The target is an ASCH domain-containing protein from Micrococcaceae.

Target sequence: MKALTVRQPWAWAIISGAKTVENRTRRTHHRGRIAIHVAKRPDPDAIWDQEAIPANFGNVIGTVEIVGCHHADDCARHLTRKEGPYTEHCSPFANPDAWHWELAGARPVTPFPATGKLGLWQIDMEETPS

Starting nanobody binder, numbered sequentially: QVQLVESGGGLVQAGASLRLSCAASGSYSDNLIVLIGWYRQAPGKQRELVAAIVTFLNRTNYADSVKGRFTISRDRAKNMVYLQMNSLKPEDTAVYYCNFDLHYLGERDDSWGQGTQVTVSS

A model of the two together, with the target as the first chain:
């Protein structure tokens, strides 16, 4: 299974189902289920309650499906919705000048440690459809 | 469970202003709110997000159709969320809902109120 390393609290926000867009400097052509691995360093700009949201630094905490990818400059072209998600971009979590990896079907797993790598990396883990 | 009660809607002329209020009550974990949003639904259309607060960054976001006209704000101490709507247009006619996007790992607490009607005549 492919894995992606994400900083807290955004790794938790993805697995909770709230964050359906991941901002990256590179596009991906990968589609399908990936593991979410928590970076060892959190987002320094975020304010969040580590007692309410377990840190899980260095752990895999769940899986999610990559269902699409587009650039922030193309959000308006991909947003033909009259009633769809909204802001300057495709999602309130989307950033400018980034590739937006579109995520769906987030599922938690019992956390387990792994060594993270840049981008999409290979983890020895059984895919669990659901 | 969070309970949400929207108020402040009405019938107004184009160009007018309204301030919507959302009273939150019930049992919920405030620290697990990921997104606070105002949504609207016009007849025959899907519910759409028009204004949001990304709580972990305290960042406000707006739909292109309302940017510069609408302002979302929160009084956390009073458990109130507001939508200031200026320069209203007939296209803003909808039922308006507030929502707290509450997530527990493995479970979502996503409750909706009855909403408040906003009608803008030309």
């Amino acid at each position: 299974m492919k894995a992606l390393t994400v900083r807290q609290p955004w790794a938790w926000a993805i697995i909770s189902g709230a964050k359906t867009v991941e901002n990256r400097t590179r596009r991906t052509h990968h589609r399908g289920r990936i593991a979410i691995h928590v970076a060892k360093r959190p987002d320094p700009d975020a304010i969040w309650d580590q007692e309410a949201i377990p840190a899980n630094f260095g752990n895999v905490i769940g899986t999610v499906e990559i269902v699409g990818c587009h650039h922030a400059d193309d959000c308006a072209r991909h947003l033909t919705r009259k009633e769809g998600p909204y802001t300057e971009h495709c999602s309130p979590f989307a950033n400018p000048d980034a590739w937006h990896w579109e995520l769906a079907g987030a599922r938690p797993v019992t956390p387990f440690p792994a060594t993270g790598k840049l981008g999409l990396w290979q983890i020895d883990m059984e895919e669990t459809p659901s | 469970q969070v309970q949400l009660v929207e108020s402040g809607g009405g019938l107004v002329q184009a160009g007018a202003s309204l301030r919507l209020s959302c009273a939150a009550s019930g049992s919920y974990s405030d620290n697990l709110i990921v997104l606070i949003g105002w949504y609207r639904q016009a007849p025959g259309k899907q519910r759409e997000l028009v204004a949001a607060i990304v709580t972990f960054l305290n960042r406000t976001n707006y739909a292109d159709s309302v940017k510069g006209r609408f302002t979302i704000s929160r009084d956390r101490a009073k458990n109130m969320v507001y939508l200031q709507m200026n320069s209203l247009k007939p296209e803003d006619t909808a039922v308006y809902y507030c929502n707290f996007d509450l997530h527990y790992l493995g479970e979502r607490d996503d409750s909706w109120g009855q909403g408040t009607q906003v009608t803008v005549s030309s």

All structures and changes in binding described here were computed, not measured.

## Candidate 1

The binder with L to F at position 35, A to K at 52, R to T at 59 and G to L at 106 was predicted to bind far worse than the starting baseline. No reliable pose emerged. Binder R59 had hydrogen-bonded to the target's N95 and P92 backbone, which threonine may be too short to reach, but the other three mutations added bulk near the target and could also be responsible.

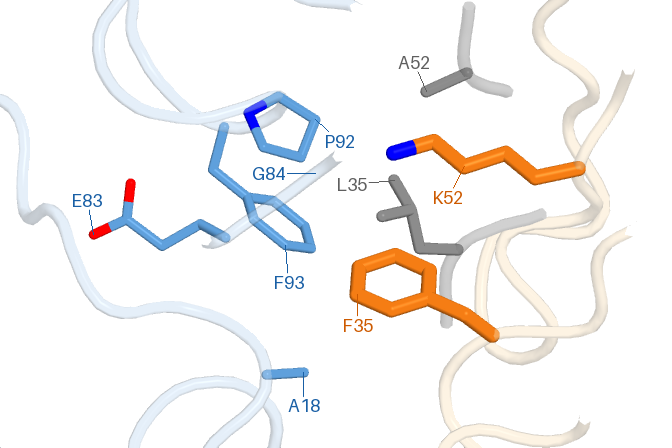
L35F and A52K near target P92 and F93, with old side chains gray, new ones orange and target residues blue. Throughout, dashed lines are the polar contacts of just the one model drawn; the text goes by what most predictions agree on, which may be fewer bonds.

## Candidate 2

With F to D at position 56, in CDR2, the complex was predicted to form far less readily. The phenylalanine had nestled against target P9, W10, W12, W48 and I53. A carboxylate is probably costly to bury in such greasy surroundings, and the model found no convincing placement.

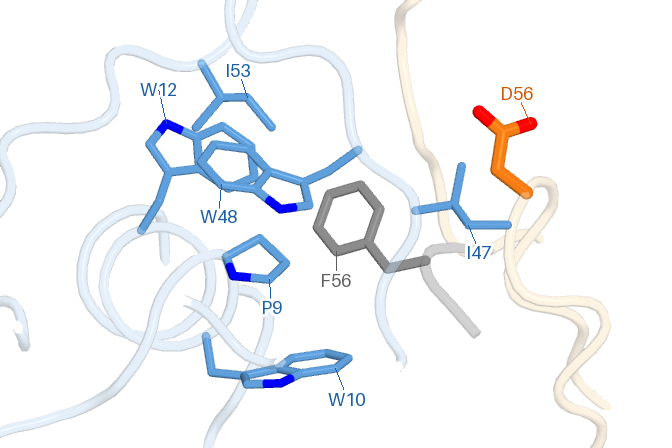
F56D, laid onto the earlier pose, with target P9, W10, W12 and W48.

## Candidate 3

Changing L to S at position 35, in CDR1, sharply decreased the predicted affinity. The leucine had rested on target P92, and a small, polar serine presumably could not cover that ring. The pose became uncertain.

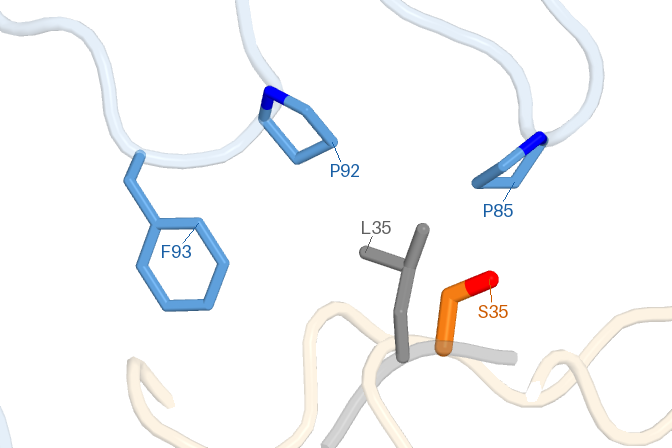
L35S with target P85, P92 and F93.

## Candidate 4

The predicted effect of L to G at position 32 was much weaker binding, again without a dependable pose. This CDR1 leucine had touched target W12, A52 and I53. Glycine both removes a side chain and loosens the backbone, so lost packing need not have been the cause.

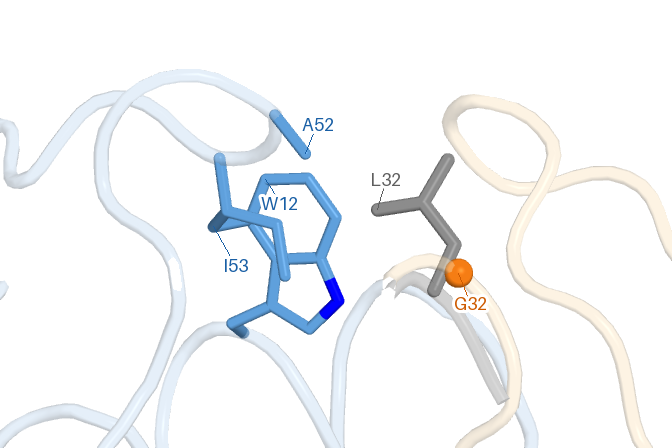
L32G with target W12, A52 and I53.

## Candidate 5

Given F to I at position 56 and H to Q at 103, the binder was expected to bind far worse, and it could not be placed reliably. Two rings went at once: F56 from the target's tryptophan-rich patch, and H103, in CDR3, from target W12 and S16 to A18, where it had hydrogen-bonded to the S16 backbone. Either loss could have mattered.

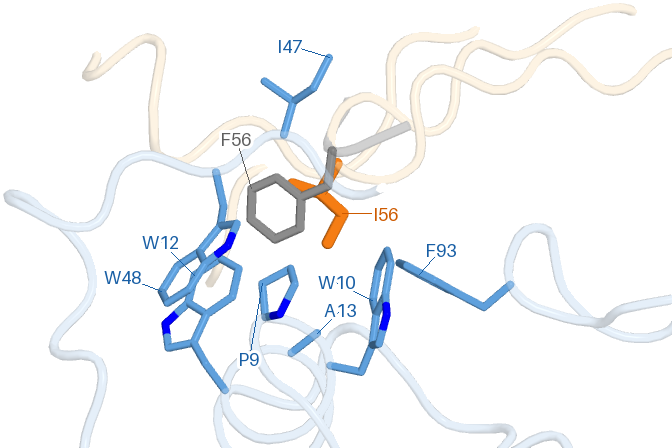
F56I with target P9, W10, W12 and W48.

## Candidate 6

The variant with L to I at position 35, L to D at 57, H to Y at 103 and D to E at 109 looked like a better binder in the prediction and became the baseline. Binder I35 met target F93 instead of P92, and binder R59 gained packing and a backbone hydrogen bond at F93. Y103 covered the same target residues as histidine without its hydrogen bond, suggesting that the ring mattered more. D57 still lay against target W10, while E109 made no lasting contact. No mutation could be credited alone.

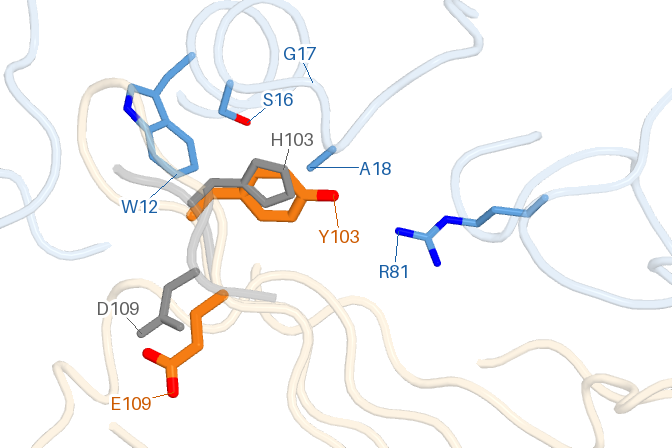
H103Y and D109E with target W12, S16, G17, A18 and R81.

## Candidate 7

With L to S at position 32, the complex was predicted to form more readily, and the mutation was kept. Serine made no persistent contact. Instead the binder shifted: its I33 settled onto target A13, S16 and A18, while its N31 left target D49 and its V34 left W12. The leucine's packing was evidently dispensable. Perhaps glycine had made the loop too flexible, though the contacts alone do not explain the difference.

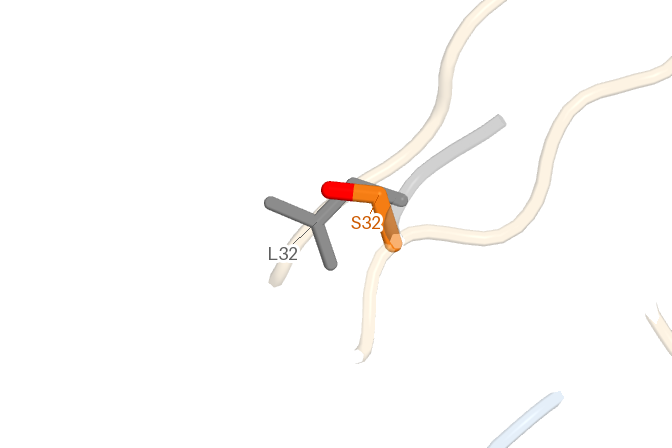
L32S, with the old binder laid onto the new pose and no target residue near enough to draw.

## Candidate 8

Changing I to V at position 33, N to G at 58, D to E at 101 and E to R at 107 left the predicted affinity about the same, and the baseline stood. Binder V33 lost target W12 but held A13, S16 and A18, so a smaller aliphatic group seemed tolerable. The other three positions made little or no contact before or after.

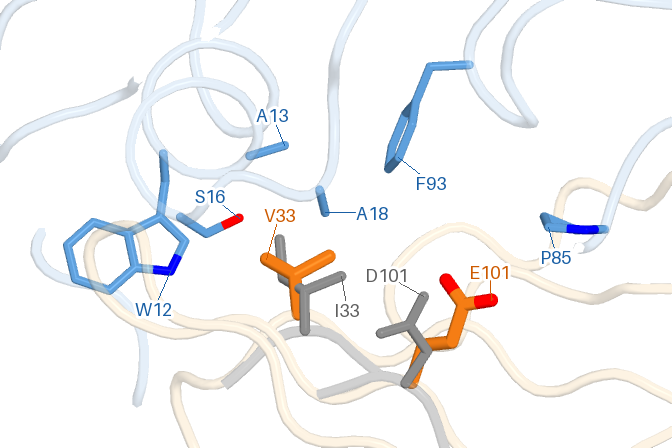
I33V and D101E with target W12, A13, S16, A18 and P85.

## Candidate 9

The computed effect of I to V at position 33, D to N at 57, Y to R at 103 and L to V at 105 was much weaker binding, with no trustworthy pose. Since V33 had just been tolerated, the others were more suspect. Arginine replaced the ring lying on target S16 to A18, and valine shortened the side chain that reached target P108.

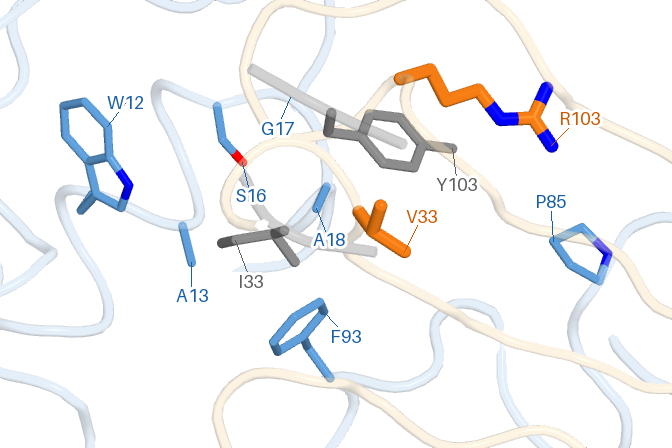
Y103R and I33V, laid onto the earlier pose, with target W12, A13, S16 and A18.

## Candidate 10

Given D to N at position 57 and Y to F at 104, the binder was expected to bind far worse. N57 lay against target W10, which aspartate had only grazed, and F104 lost tyrosine's faint touch on target S16. Binder I33 left target A13, while binder R59 gained hydrogen bonds. These modest changes did not explain so large a drop.

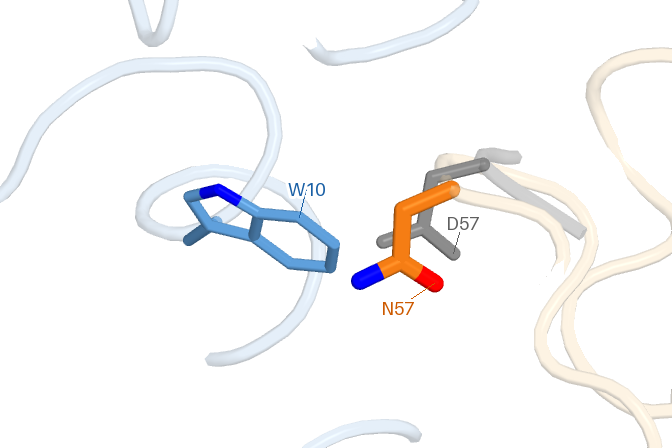
D57N beside target W10, with the old binder laid onto the new pose.

## Candidate 11

The variant with F to L at position 56 and N to L at 61 was predicted to be a better binder and became the baseline. L56 preserved the contacts with target P9 and W10, so an aromatic ring was not essential there. L61 extended asparagine's contact with target P92 to Y86 and H89, rings well suited to a nonpolar partner. That may have outweighed losing the salt bridge from binder K67 to target E88, although neither mutation was tried alone.

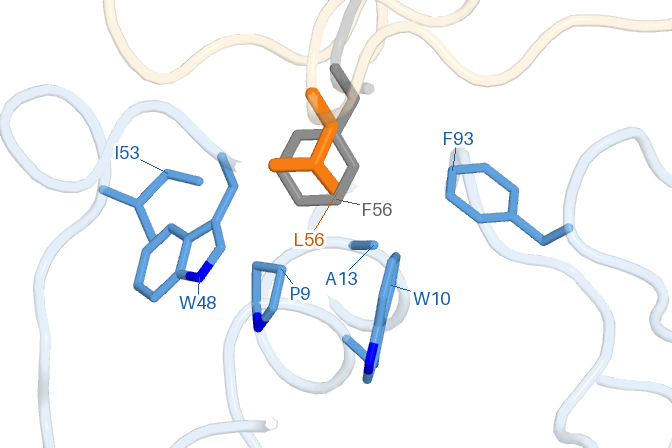
F56L with target P9, W10, W48 and F93.

## Candidate 12

With D to M at position 57 and Y to Q at 103, the complex was predicted to form less readily. Methionine reached beyond target W10 to P9, W48 and F93, but glutamine let go of S16 to A18. The pose moved, and binder N31 lost target W12. The extra packing apparently did not repay those losses.

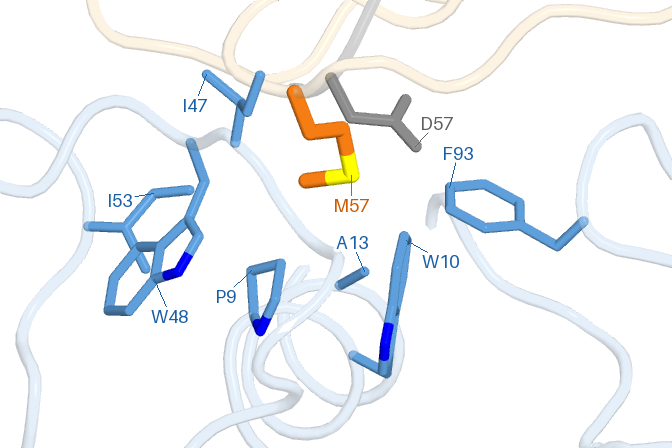
D57M with target P9, W10, W48 and F93.

## Candidate 13

Changing V to P at position 54, L to H at 61, Y to I at 103 and L to V at 105 greatly decreased the predicted affinity and left the pose unresolved. All four binder sites had been in contact: 54 and 61 around target P92, 103 along S16 to A18, and 105 on W12 and P108. Proline may also have distorted CDR2.

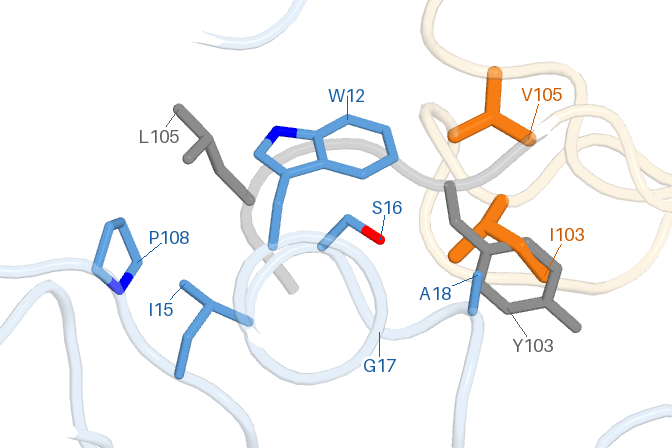
Y103I and L105V with target W12, S16, A18 and P108.

## Candidate 14

The predicted effect of N to W at position 31, L to N at 56, D to Y at 57 and Y to F at 104 was weaker binding. Binder W31 added target A52 and P54, Y57 spread across the patch around target W10 with new hydrogen bonds, and F104 stayed marginal. However, N56 left target P9 and W10 for D49 and A52, and binder I35 lost target P92. The new contacts may simply have displaced better ones.

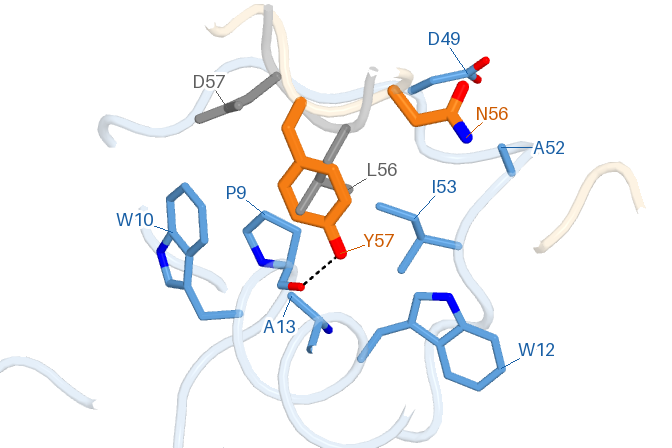
D57Y and L56N with target P9, W10, A13 and D49.

## Candidate 15

Given N to V at position 31, D to V at 57, R to F at 59 and Y to N at 104, the binder was expected to bind worse. V57 and F59 gained nonpolar contacts, and N104 remained peripheral, but V31 lost the backbone hydrogen bond to target W12. In the shifted pose, binder L56 left target P9 and W10, and binder V54 left P92. Again, added packing at 57 came with losses nearby.

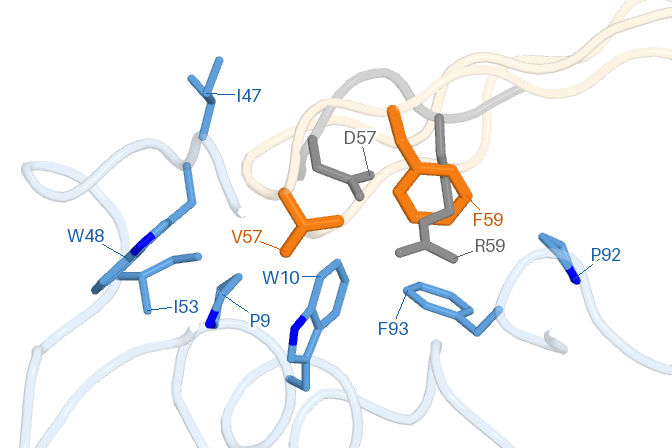
R59F and D57V with target P9, W10, P92 and F93.

## Candidate 16

The variant with I to L at position 35, V to I at 54, L to N at 61 and Y to H at 103 looked like a far worse binder in the prediction. L35 kept target P92, while I54 traded it for W10. N61 and H103 hydrogen-bonded to the target backbone, but N61 gave up the packing on Y86, H89 and P92. The pose shifted, pulling binder N31 and I33 off target W12. The regained hydrogen bonds apparently could not compensate.

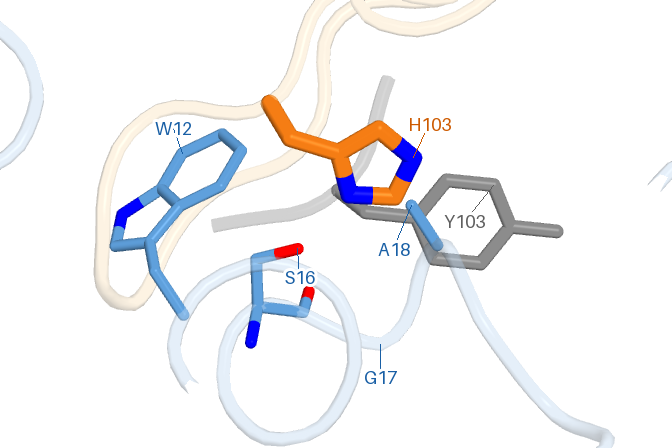
Y103H with target W12, S16, G17 and A18.

## The resulting design

Candidate 11 was the best overall, with a confidently modelled interface and far better predicted binding than the start. It carried the mutations of candidates 6, 7 and 11.

Final sequence: QVQLVESGGGLVQAGASLRLSCAASGSYSDNSIVIIGWYRQAPGKQRELVAAIVTLDNRTLYADSVKGRFTISRDRAKNMVYLQMNSLKPEDTAVYYCNFDLYYLGEREDSWGQGTQVTVSS

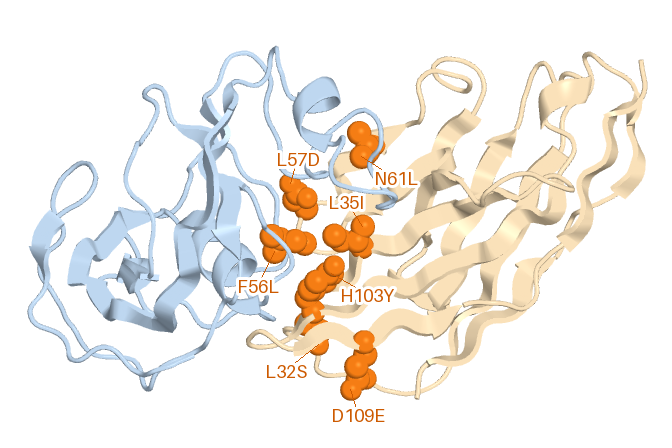
The final complex, target pale blue and binder pale orange, with side chains that differ from the start as orange spheres.

The predictions favored mostly nonpolar coverage of three target surfaces. P9 and W10 suited leucine or phenylalanine at binder position 56. The stretch from Y86 to F93 suited aliphatic side chains at binder positions 35, 54 and 61, with binder R59 lying against target F93 and W10. The surface from W12 to A18 suited isoleucine or valine at binder position 33 and tyrosine at 103, supported by L105 on target P108 and backbone hydrogen bonds from binder N31 and G106. Serine was preferred at binder position 32, despite making no lasting contact.

The clearest things to avoid, each tested alone, were aspartate at 56, serine at 35 and glycine at 32. Every candidate that replaced D57 or Y103 was also predicted to bind worse, though always with other mutations present. Extra hydrophobic contacts did not pay when the binder lost its hold on these surfaces elsewhere.